An exposed run of β-strands poses a mixed chemical problem. Aliphatic side chains lie among charged and polar ones, so a binder must cover the hydrocarbon while leaving the polar groups either a partner or access to water. Here the surface belongs to a type VII secretion system EssD-like domain-containing protein from Pseudomonadota, and the binder is a nanobody. The structures and binding effects described, however reasonable they seem, are computed and have not been measured.

Target sequence: MGLSDSGLHAKYRHNENGSLKSATAKIRTEDLGKGTSTNSSSRIFARNLGCEGDDAGHAIGNRLGGSGGKSNVFPQAPSVNRGEFRDFEGDVAESVKRGSNVIVRVVPQYDEGSTRPHSILYQARVDGSTESRIFLNPCSCNC

Starting nanobody: QVQLVESGGGLVQPGRSLRLSCAASGYDISDDVMAWYRQAPGKQRELVASITQKGRTKYADSVKGRFTISRDNGKNTVYLQMNSLKPEDTAVYYCNVVGKNYWGQGTQVTVSS

Co-folded model of the target and the binder:
Amino acid sequence: MGLSDSGLHAKYRHNENGSLKSATAKIRTEDLGKGTSTNSSSRIFARNLGCEGDDAGHAIGNRLGGSGGKSNVFPQAPSVNRGEFRDFEGDVAESVKRGSNVIVRVVPQYDEGSTRPHSILYQARVDGSTESRIFLNPCSCNC
Amino acid sequence: QVQLVESGGGLVQPGRSLRLSCAASGYDISDDVMAWYRQAPGKQRELVASITQKGRTKYADSVKGRFTISRDNGKNTVYLQMNSLKPEDTAVYYCNVVGKNYWGQGTQVTVSS
Repeated sequence: MGLSDSGLHAKYRHNENGSLKSATAKIRTEDLGKGTSTNSSSRIFARNLGCEGDDAGHAIGNRLGGSGGKSNVFPQAPSVNRGEFRDFEGDVAESVKRGSNVIVRVVPQYDEGSTRPHSILYQARVDGSTESRIFLNPCSCNC
Repeated sequence: QVQLVESGGGLVQPGRSLRLSCAASGYDISDDVMAWYRQAPGKQRELVASITQKGRTKYADSVKGRFTISRDNGKNTVYLQMNSLKPEDTAVYYCNVVGKNYWGQGTQVTVSS
């Protein structure tokens, strides 16, 4: 894995249409709290891929060391970004604080041809044991 | 060749139940998150229910308390028990290995008087 603009050891893959295919990162204790906020460039990028009401959501969370740059954002419903997705990121952060070996993998799910994910698969491997979650990404605009 | 085959759909009256099955072949689903999605005409495909390899479930708010996802890894099969069906549950229901592009053909569920 290469370094991201936040120093995090992360790997990103994108589909040909520019949408995020997957994000994978090893999260170390020194990564916690060192992520960066989205900027105008990443917010425009997410809006062009999604719809008017979407956040530019971090795939690898800000609190986990994730970058706010284009490589690590996807169009995300605000209710998901500020709810269950954030809660799970908190659980991951707690595992890292306890000294666990943590690898996260975030895989947005798309209909054929779509640039806006309808759901997100989030996997956290904590000391060799994988926890998985699916988060819905409902569209509040004309998707 | 990987195949997911949904079955159990049909036409039913409101308040009735259906049980959907998704049988996988050519691929062992035991270590994957499995999901049921649905798509009504003119609407975006939505996640209905998911079940992780360890059995943790998640449901869309619109189906909580009415639908139950389960899996039988020995039969390489995932189920969706749909109770108290409503007209708004009318859709094609799809089974998916989440994070992989393995989809079934779908099974139609129609809830109508």

Residues are numbered sequentially along each chain, without an antibody numbering scheme. At the start, the nanobody's Val33, Leu47, Ser50 and Val98 gather around the target's Ile134. Its Arg45, Lys54 and Lys58 form salt bridges with target Asp111, Glu131 and Glu84, respectively. Each design is made from the best so far, the current lead, and compared with it.

The first design makes the change Q53E in CDR2, and predicted binding is greatly improved. Glutamine only brushes the target's Thr130 and Ser132, whereas glutamate forms a hydrogen bond to Ser132. A carboxylate is a stronger acceptor than an amide of similar reach, which probably suits the serine hydroxyl. This design becomes the current lead.

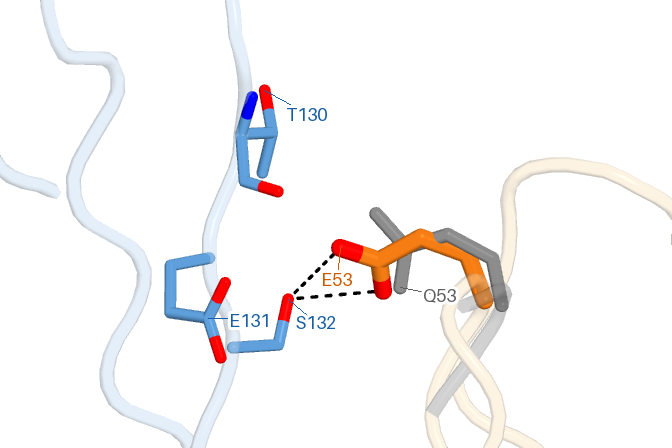
Q53E, with the old side chain in gray, the new one in orange, and target Thr130, Glu131 and Ser132 in blue. Here and below, any dashes link polar atoms that lie close in one sampled model; the description keeps to bonds found in a majority of the models.

With G99A in CDR3, predicted binding is weaker. The glycine backbone hydrogen-bonds to target Gln109; alanine gives up that bond for a glancing contact with target Leu121, apparently a poor exchange in this setting. The change is not kept.

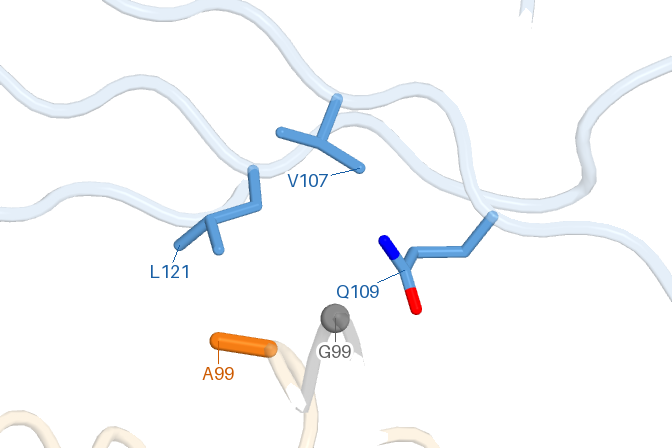
G99A beside target Val107, Gln109 and Leu121.

The combination of S50Q, K54R and V98P is predicted to be advantageous. Gln50 rests against target Ile134 as serine did, but also reaches its backbone with a hydrogen bond. Arg54 keeps the bond to target Ser129, loses the one to the Thr130 backbone, and lies along Glu131 in a salt bridge. Pro98 lets go of target Gln109 while still covering Leu121 and Ile134. The benefit cannot be assigned to any single change, and all three are carried forward.

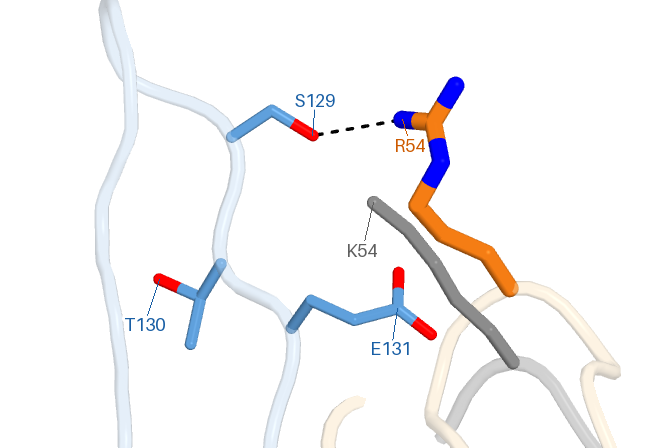
K54R with target Ser129, Thr130 and Glu131.

R56Y, in CDR2, is predicted to be severely damaging. A salt bridge with target Glu131 gives way to packing against Arg133. Although the binder's Lys58 gains a salt bridge with target Glu84, its Thr52 no longer packs against Glu131 and its Glu53 loses a bond to the Ser132 backbone. The cost may therefore lie in disturbing the neighboring residues. The current lead keeps Arg56.

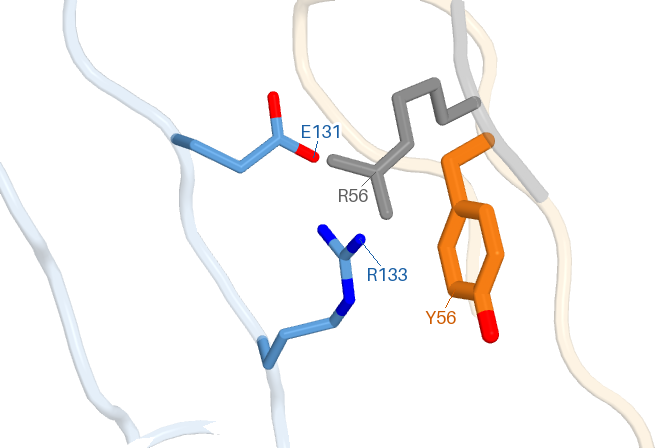
R56Y near target Glu131 and Arg133.

When Q50M, E53L and K58D are made together, predicted binding is reduced. Methionine lies against target Ser132 and Ile134 but lacks glutamine's bond to the backbone. Leucine cannot replace glutamate's hydrogen bonds to Ser132, and neither it nor Asp58 holds a lasting contact with the target. Lost hydrogen bonding is a plausible cause, though the changes are not separated, and the design is set aside.

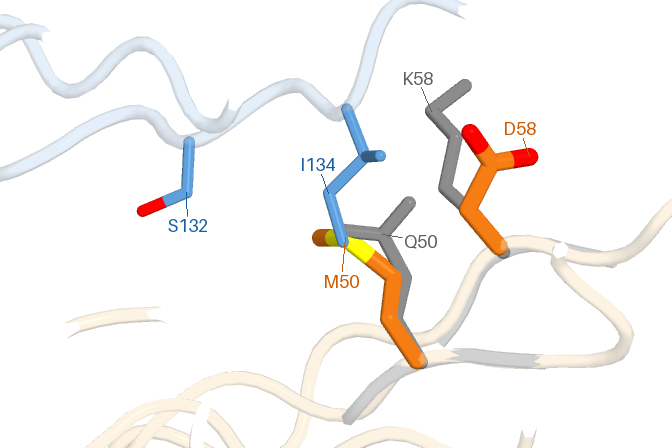
Q50M and K58D with target Ser132 and Ile134, the old binder superimposed on the new pose.

After R54F, predicted binding is much weaker. Arginine engages target Ser129 and Glu131 through hydrogen bonding and charge, and a phenyl ring can reproduce neither interaction. That may explain the result, but the modelled complex is too uncertain to show what the ring does. Arg54 stays.

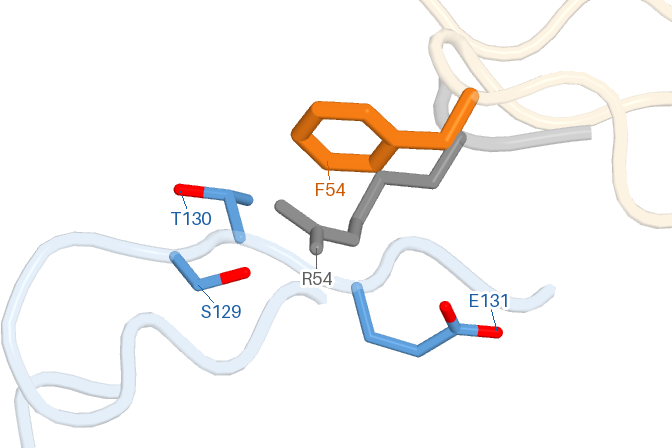
R54F alongside target Ser129, Thr130 and Glu131.

A design bearing T52K, R54N and P98S has sharply reduced predicted binding. In the current lead, Thr52 and Arg54 both engage target Glu131, while Pro98 covers Leu121 and Ile134. The variant has no reliable placement, perhaps because polar and nonpolar contacts are altered at once, and it is discarded.

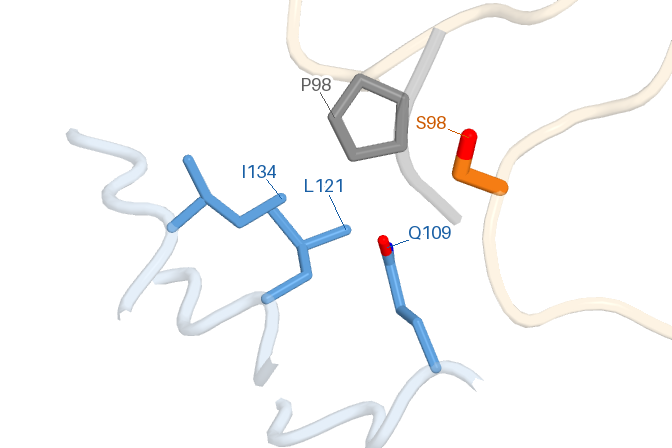
P98S with target Gln109, Leu121 and Ile134.

R54H is predicted to be highly damaging. Histidine hydrogen-bonds to the backbone of target Thr130 but gives up arginine's contacts with Ser129 and Glu131, and the binder's Glu53 loses its bond to the Ser132 backbone. A shorter, mostly neutral ring seems a poor substitute for a long, flexible cation. The current lead stands.

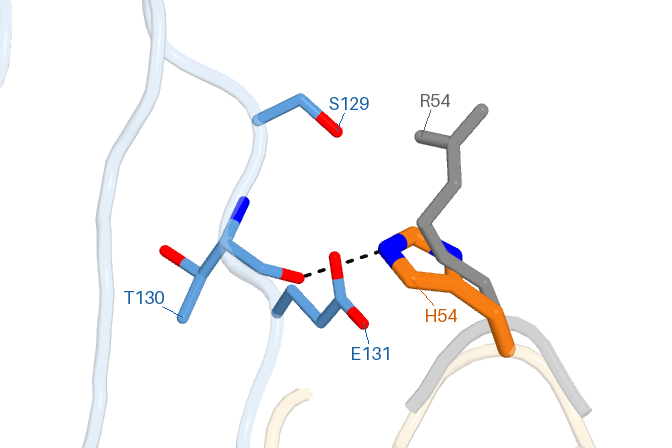
R54H beside target Ser129, Thr130 and Glu131.

Combining V33S, Q50V and K58D leaves predicted binding far weaker. The changes replace the CDR1 valine that sits against target Ser132 and Ile134, the glutamine bonded to the Ile134 backbone, and the lysine lying against Arg133. No dependable binding geometry emerges, so poorer coverage of Ile134 is only a possible explanation. None is retained.

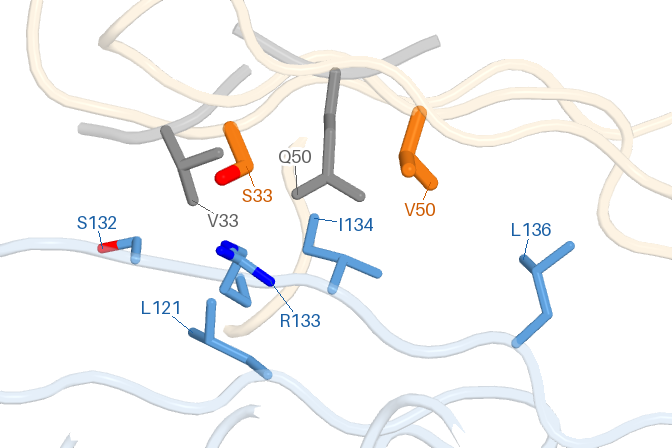
V33S and Q50V among target Leu121, Ser132, Arg133, Ile134 and Leu136.

With R56K, predicted binding is essentially unchanged. Lysine only grazes target Glu131, where arginine made a salt bridge, which suggests that this particular bridge contributes little. The change is predicted to be tolerated, but the current lead is not replaced.

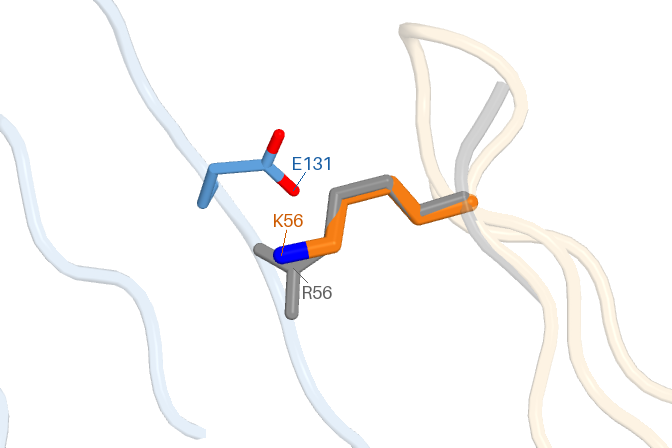
R56K and target Glu131.

Together, R56H, P98W and G99S are predicted to be very damaging. The original residues supply the bridge to target Glu131, packing against Leu121 and Ile134, and the backbone bond to Gln109, respectively. Tryptophan may be too bulky for proline's place, but without a trustworthy model of the complex no single change can be blamed. The design is dropped.

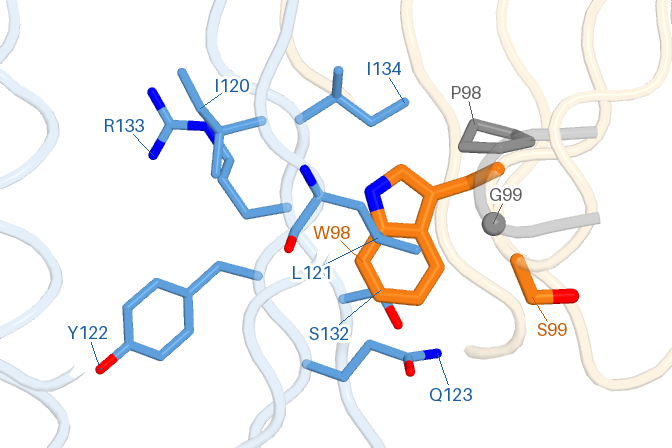
P98W and G99S superimposed on the earlier design's pose, with target Ile120, Leu121, Tyr122, Gln123, Ser132, Arg133 and Ile134.

The next design carries T52A in CDR2, and predicted binding is stronger. Threonine hydrogen-bonds to target Glu131 and packs against it, whereas alanine scarcely reaches Glu131 or Ser132. The adjacent Glu53, however, now fits against both, although Arg54 loses its packing on Glu131. A smaller side chain may let this part of the loop settle onto the strand. Ala52 joins the current lead.

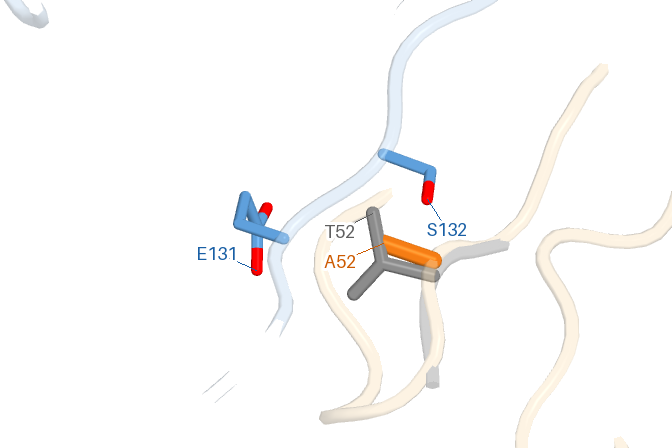
T52A near target Glu131 and Ser132.

When R56Y and G99A are paired, predicted binding is improved. Tyr56 trades the salt bridge with target Glu131 for packing against Arg133, and Ala99 trades the bond to Gln109 for light contact with Leu121 and Gln123. The binder's Lys58 gains a salt bridge with target Glu84, and the backbone of its Arg54 bonds to Glu131.

An aromatic ring is a reasonable neighbor for the target's arginine, yet each change alone was predicted to be damaging in an earlier lead, and the contacts do not fully explain the reversal. Ala52 may help the loop accommodate tyrosine, or the two changes may depend on each other. Both are carried forward.

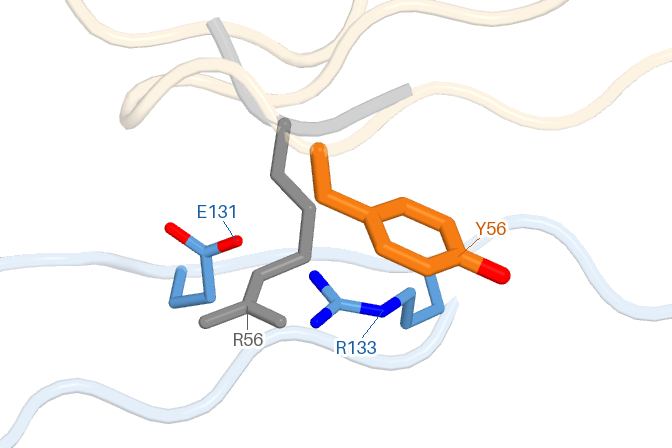
R56Y with target Glu131 and Arg133.

R54Y reduces predicted binding. Tyrosine leans on target Ser129, but arginine's packing and backbone hydrogen bond with Glu131 are gone. As with histidine, a ring here appears less able to engage that glutamate, and arginine is retained.

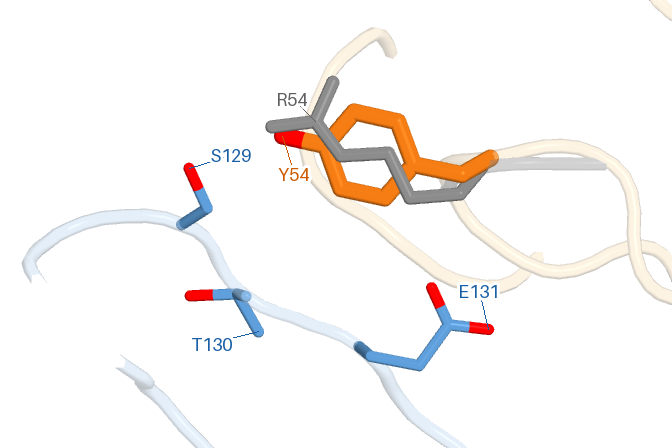
R54Y next to target Ser129, Thr130 and Glu131.

For Y56R, K58E and P98V together, predicted binding is greatly reduced. Two of the changes restore starting residues, while K58E reverses the charge of the lysine paired with target Glu84. Repulsion between carboxylates is plausible, but the change is not isolated and the variant cannot be placed with confidence. The current lead is kept.

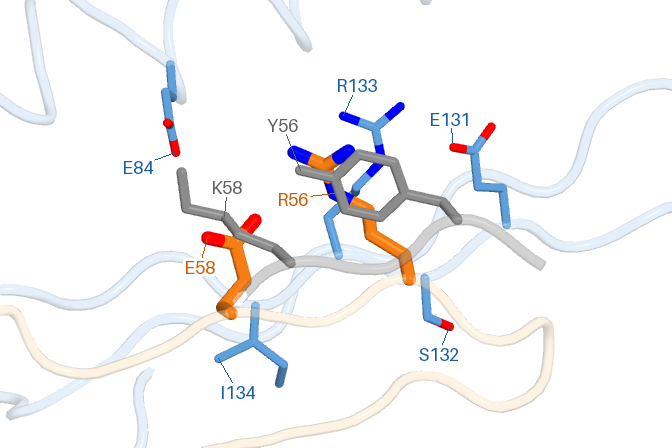
Y56R and K58E with target Glu84, Glu131, Ser132, Arg133 and Ile134.

The best design overall carries S50Q, T52A, Q53E, K54R, R56Y, V98P and G99A. Its predicted binding is much stronger than that of the starting nanobody, and its interface is modelled with confidence.

Final sequence: QVQLVESGGGLVQPGRSLRLSCAASGYDISDDVMAWYRQAPGKQRELVAQIAERGYTKYADSVKGRFTISRDNGKNTVYLQMNSLKPEDTAVYYCNVPAKNYWGQGTQVTVSS

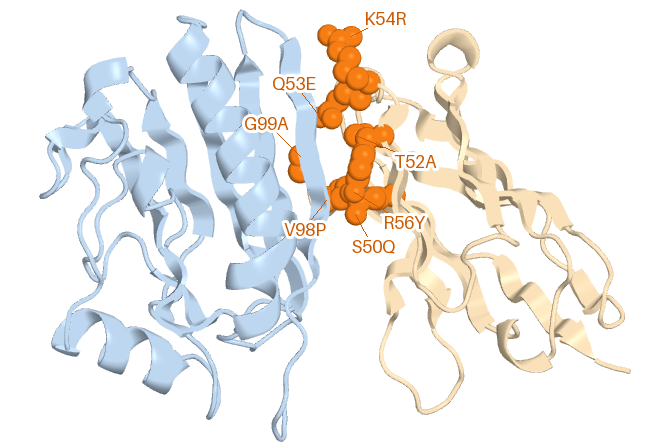
The whole final complex, with the target in pale blue, the binder in pale orange, and side chains that differ from the start as orange spheres.

For this target, the predictions favor a binder whose CDR2 follows the strand from Thr130 to Ile134 and hydrogen-bonds along it. The clearest preferences are for glutamate at binder position 53, facing target Ser132, a small residue at 52, and a long, flexible cation at 54, beside Glu131. Glutamine at 50 reaches the Ile134 backbone, while the nonpolar Val33, Leu47 and Pro98 cover the target's Leu121, Ile134 and Leu136. The binder's Arg45 and Lys58 offer positive charge to target Asp111 and Glu84. Support for these latter positions comes from modelled contacts and combined changes only.

The predictions disfavor rings at position 54, as well as the combinations that put an acid at 58, or serine or tryptophan at 98. Tyrosine at 56 and alanine at 99 are favored only as tested together, in a binder that already has alanine at 52.